# Sequence edits in a nanobody designed against UDP-N-acetylenolpyruvoylglucosamine reductase

The target was the FAD-binding PCMH-type domain of UDP-N-acetylenolpyruvoylglucosamine reductase from *Phenylobacterium zucineum*.

Target sequence: RVGGPADVIFLPEDEDDLAAFLKALPAEVPVTVLGVGSNTLVRDGGVDGVVIRLGKAFAKVEPRGEGRLYAGAAALDAVVAREAGKAGIAGLEFYRGVPGTIGGALVMNAGCYGAETKDVLVEAYALTRAGERLTLSNADLGYSYRKSARAAAEPLIFLGALFEGRPDDPAAIEARMAEITERREKTQPI

Starting nanobody, numbered sequentially along the chain: QVQLVESGGGSVQAGGSLRLSCAASGNIDRIYMMGWFRQGPGKEREGVASISTRDGQAYYTDSVKGRFTISQDNAKNTIYLQMNSLKPEDTAMYFCAGADVYFEDVDVQNNYEYWGRGTQVTVSS

All structures were modeled, and every effect on binding is a prediction rather than a measurement.

## 1. V101I/N110V

Once V101I/N110V was in the binder's CDR3, predicted affinity was lower. Val101 had grazed the target's Leu76, Ala78, Val79 and Arg96, while Asn110 had hydrogen-bonded to the target's Ala59 backbone and, through its own backbone, to Arg82. The design could not be placed reliably, and neither edit could be singled out.

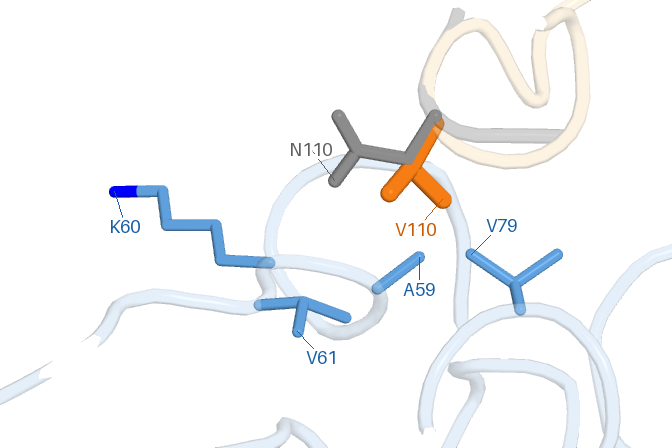
N110V overlaid on the parent's pose near target Ala59, Val61 and Val79, with the old side chain gray, the new one orange and target residues blue. Dashes in these pictures mark polar contacts in a single prediction; the text goes by what most predictions agree on, which may be fewer bonds.

## 2. V101I

V101I alone was predicted to be detrimental relative to the parent sequence. Isoleucine adds a carbon that might have tightened Val101's loose fit against the target's helical Ala78 and Val79. However, no dependable complex emerged, so contacts could not explain the loss.

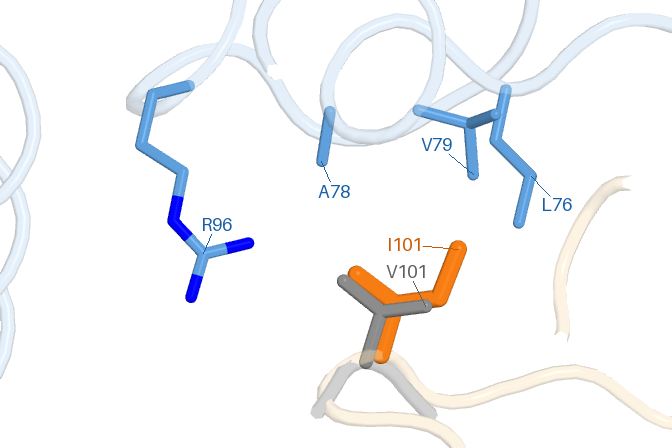
V101I overlaid on the parent's pose beside target Leu76, Ala78, Val79 and Arg96.

## 3. D105G/N110D

In the model, D105G/N110D made the binder less sticky toward the target. Glycine removed the side chain that had rested on target Val36, and aspartate lacks the amide with which Asn110 could donate a hydrogen bond to the target's Ala59 backbone. Either may have mattered, but the binding geometry was unresolved.

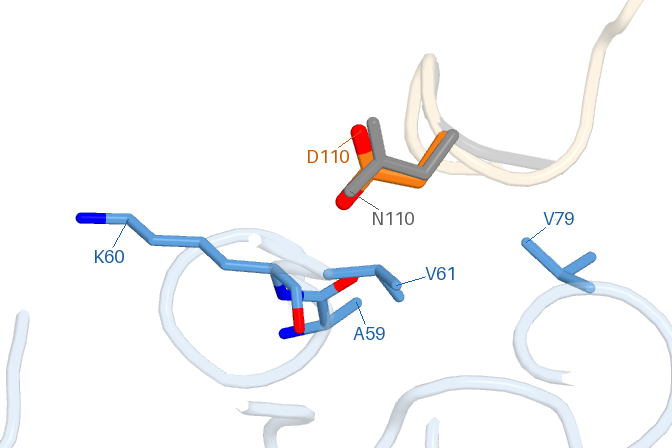
N110D superimposed on the parent's pose near target Ala59, Val61 and Val79.

## 4. D100W/V108F

With D100W/V108F applied, predicted binding was reduced. Asp100 had lain at the edge of the target's Arg82 and Arg96, and Val108 against its Val36 and Lys56. No reliable arrangement was found, possibly because the aromatic rings were too bulky or a useful negative charge was lost.

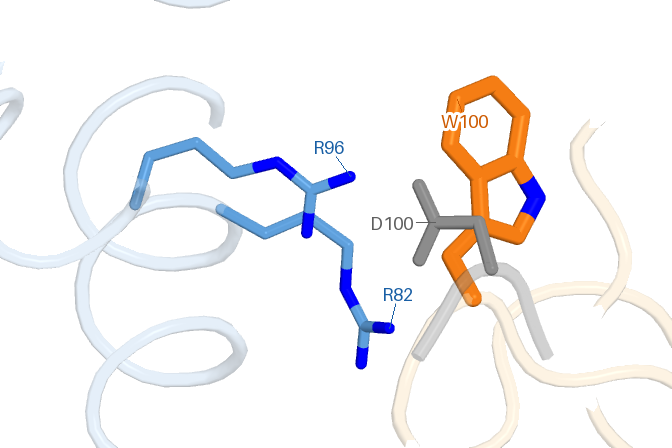
D100W overlaid on the parent's pose beside target Arg82 and Arg96.

## 5. N110D/N111L

The model suggested that N110D/N111L hindered recognition of the target. Leucine might have suited target Leu76, which Asn111 had contacted, but the accompanying edit again removed the hydrogen-bond donor of Asn110. The complex was too uncertain to separate these effects.

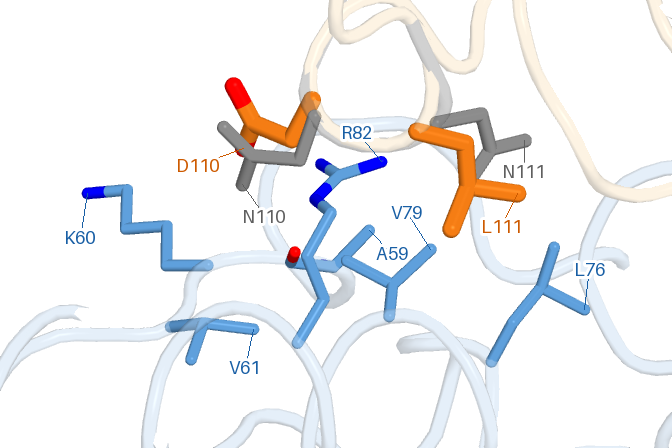
N110D/N111L superimposed on the parent's pose near target Ala59, Leu76, Val79 and Arg82.

## 6. V101I/Y102R

The predicted effect of V101I/Y102R on affinity was beneficial, and this design became the parent sequence. Ile101 sat firmly against the target's Ala78 and Val79, a nonpolar match that valine had only skimmed. Neither Tyr102 nor Arg102 made a lasting target contact. Because V101I alone had been detrimental, the gain apparently required Arg102, perhaps through an effect on loop shape or charge.

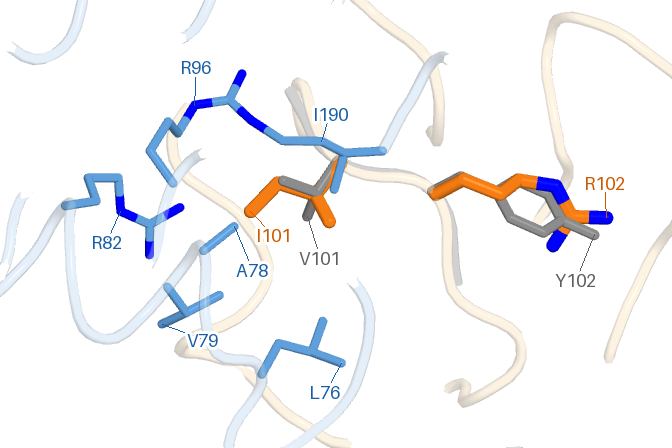
V101I/Y102R with target Leu76, Ala78, Val79, Arg82, Arg96 and Ile190.

## 7. Y112E/E113K

Once Y112E/E113K was introduced, predicted affinity was much lower. Tyr112 had brushed the target's helical Arg82, and Glu113 had rested against it. A lysine beside that arginine could be repelled, although the loss of the tyrosine ring may also have counted, and the design had no trustworthy placement.

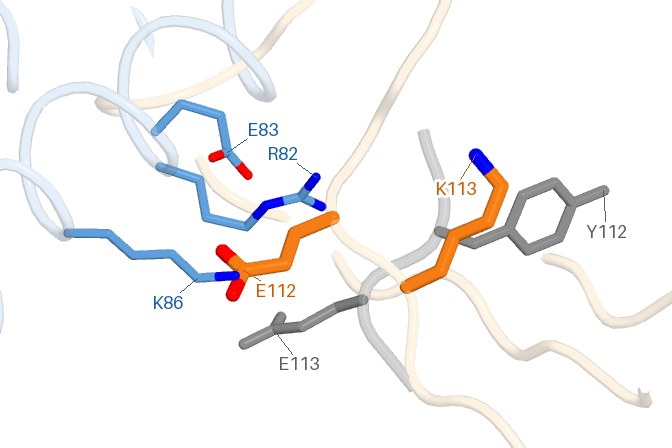
Y112E/E113K overlaid on the parent's pose near target Arg82, Glu83 and Lys86.

## 8. V108A/Y112R

V108A/Y112R was predicted to be strongly detrimental relative to the parent sequence. Alanine shortened the side chain that had covered the target's Lys56 and Ala59, while arginine put a positive charge where Tyr112 had approached target Arg82. Reduced packing and repulsion were both plausible, but the new contacts could not be determined.

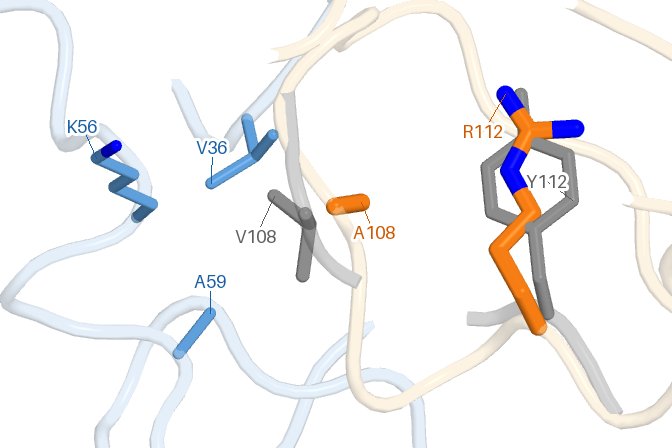
V108A/Y112R superimposed on the parent's pose with target Val36, Lys56 and Ala59.

## 9. R102Y/Y112F

In the model, R102Y/Y112F made the binder far less sticky, and its position on the target became uncertain. Arg102 had lacked persistent target contacts, and Tyr112, which lost only a hydroxyl, had been marginal to target Arg82. The result fitted the earlier loss with Ile101 next to Tyr102, although Y112F could have contributed.

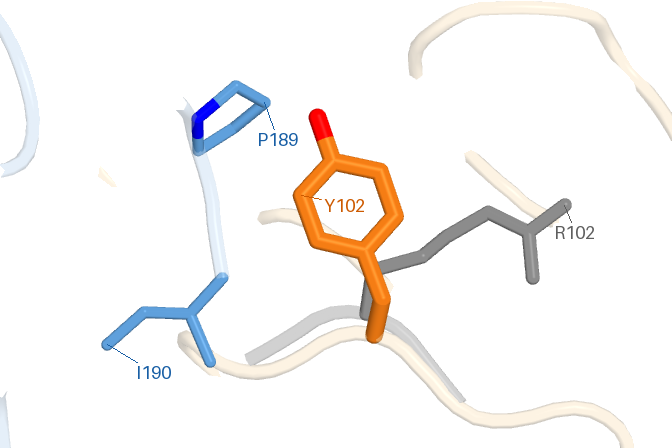
R102Y overlaid on the parent's pose near target Pro189 and Ile190.

## 10. V108L

With V108L applied, binding was expected to be reduced. Leu108 kept valine's contacts with the target's Lys56 and Ala59 and also reached Val36, so lost contacts did not explain the result. The compact, β-branched valine may have fitted these target loops better or held CDR3 in a more suitable shape.

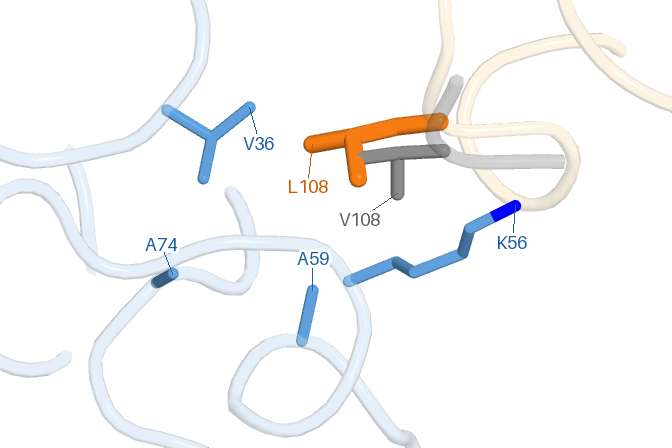
V108L among target Val36, Lys56, Ala59 and Ala74.

## 11. R102M/D107A

The model suggested that R102M/D107A severely hindered recognition. Asp107 had lain against target Lys56 and formed a salt bridge with it, which alanine cannot do. Methionine removed the charge of Arg102, which had no stable target partner. With no credible complex, the loss could not be assigned to either edit.

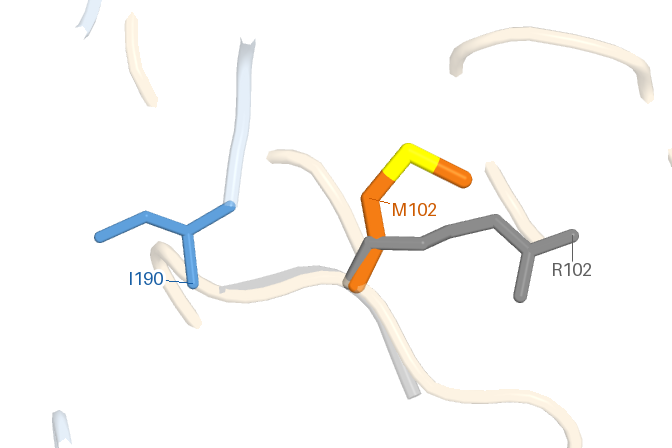
R102M superimposed on the parent's pose near target Ile190.

## 12. A99S/Q109D

The predicted effect of A99S/Q109D on affinity was beneficial, and both edits were carried into the parent sequence. Neither position consistently touched the target before or after, and binder Asn111 lost its packing on target Leu76. Contacts therefore did not explain the gain, which may have reflected loop conformation or added negative charge near a basic surface.

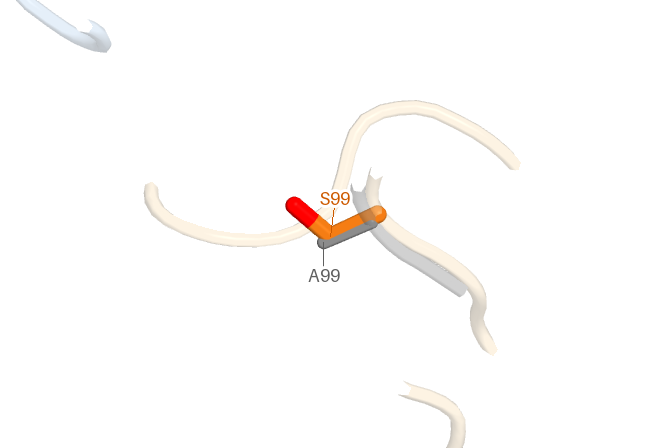
A99S, with no target residue close enough to be drawn.

## 13. E104S/D105Y

Once E104S/D105Y was in the sequence, predicted affinity was lower. Glu104 and Asp105 had rested on the target loop at Gly37 and Val36, respectively. Ser104 made no lasting contact, and Tyr105 only skimmed target Leu76. The pair thus gave up its hold on that loop, along with two negative charges, which probably accounted for the decline.

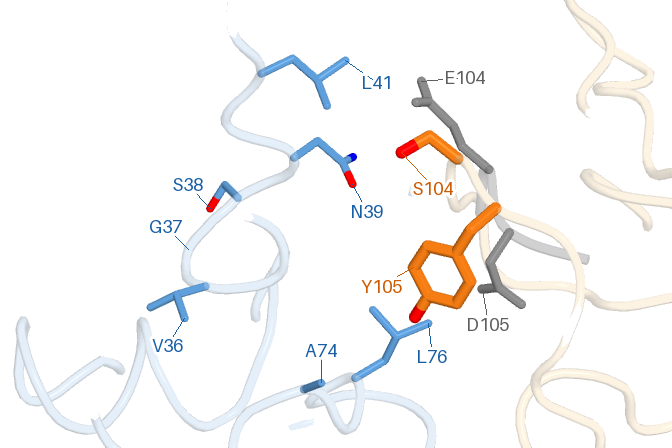
E104S/D105Y near target Val36, Gly37, Ser38 and Leu76.

## 14. N110D/N111Y

N110D/N111Y was predicted to be strongly detrimental relative to the parent sequence. Asp110 kept the backbone hydrogen bond to target Arg82. Whereas Asn111 had only grazed the target's Leu76, Val79 and Arg82, Tyr111 packed against Val36, Leu76 and Val79, hydrogen-bonded to the Ala74 backbone and bound Arg82 through its own backbone. Binder Asp100 also gained a salt bridge to that arginine.

Elsewhere, binder Arg30 lost its salt bridge to target Glu185, and binder Glu104 and Asp107 lost their packing on target Gly37 and Lys56. The local gains apparently came at the expense of the wider fit.

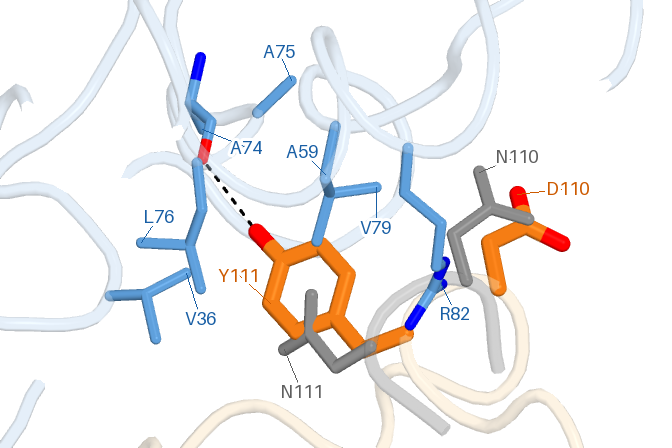
N110D/N111Y among target Val36, Ala74, Leu76, Val79 and Arg82.

## 15. R54Q

In the model, R54Q left the binder about as sticky as before, and the edit was not retained. Neither arginine nor glutamine at this CDR2 position held a target contact, suggesting that the charge there mattered little.

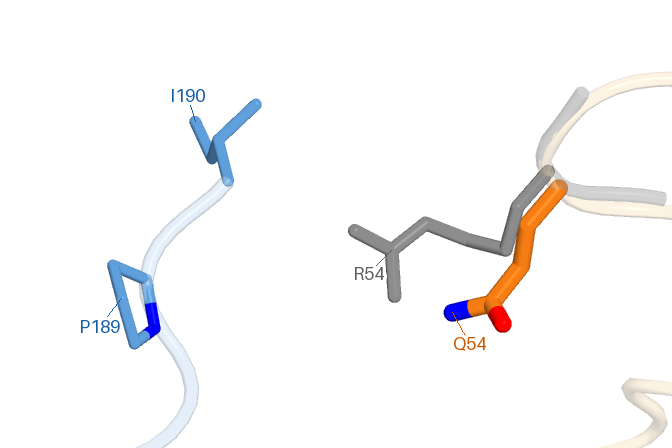
R54Q near target Pro189 and Ile190.

## 16. N110V

With N110V applied, predicted binding was enhanced, and the edit was kept. By this stage, Asn110 contributed only its backbone hydrogen bond to target Arg82. Val110 preserved that bond and added packing against the target's strand residue Val61 and helical Val79 and Glu83, suggesting that a small nonpolar side chain suited this site. The earlier loss with V101I/N110V had occurred without Ser99, Arg102 or Asp109, in a background where V101I alone was also detrimental.

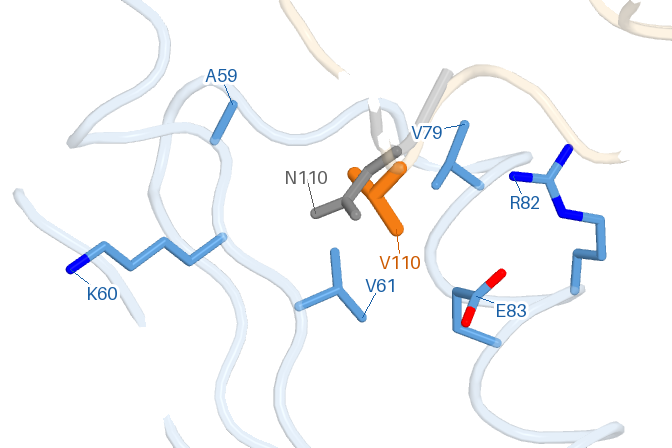
N110V with target Ala59, Val61, Val79, Arg82 and Glu83.

## Final design and target preferences

The best design carried A99S/V101I/Y102R/Q109D/N110V, all in CDR3. Its interface was modeled with confidence, and it was predicted to bind far better than the starting nanobody.

Final sequence: QVQLVESGGGSVQAGGSLRLSCAASGNIDRIYMMGWFRQGPGKEREGVASISTRDGQAYYTDSVKGRFTISQDNAKNTIYLQMNSLKPEDTAMYFCAGSDIRFEDVDVDVNYEYWGRGTQVTVSS

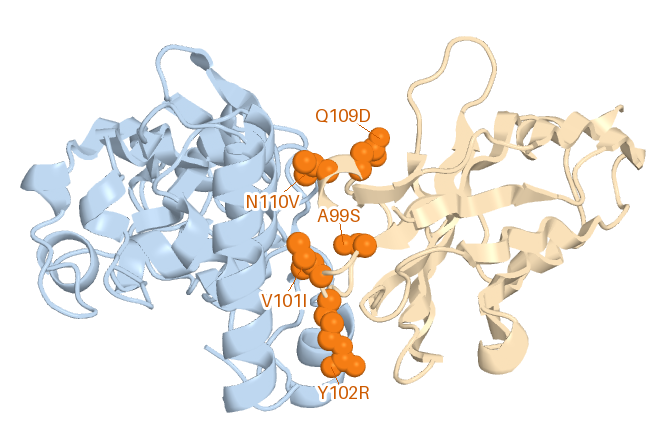
The whole final complex, with the target pale blue, the binder pale orange and side chains that differ from the start as orange spheres.

The predictions favored a nonpolar core in CDR3: Ile101 on the target's Ala78 and Val79, Phe103 on Leu76, Val108 on Val36, Lys56 and Ala59, and Val110 on Val61, Val79 and Glu83. Around it, acidic binder residues met basic target residues, with Asp100 paired to Arg96, Asp107 paired to Lys56 and Glu113 lying against Arg82. The backbones of binder Val110 and Asn111 also bonded to that arginine. Binder Glu104 and Asp105 covered target Gly37 and Val36, while Arg30 and Tyr32 in CDR1 engaged target Glu185.

The predictions also favored keeping Arg102 alongside Ile101, and Ser99 with Asp109, although none of the three added polar residues held a target contact. They disfavored leucine in place of Val108. On the weaker evidence of paired edits, they also argued against aspartate at binder position 110, bulky rings at 100, 105, 108 or 111, positive charge near target Arg82, and removal of the acidic side chains at the interface.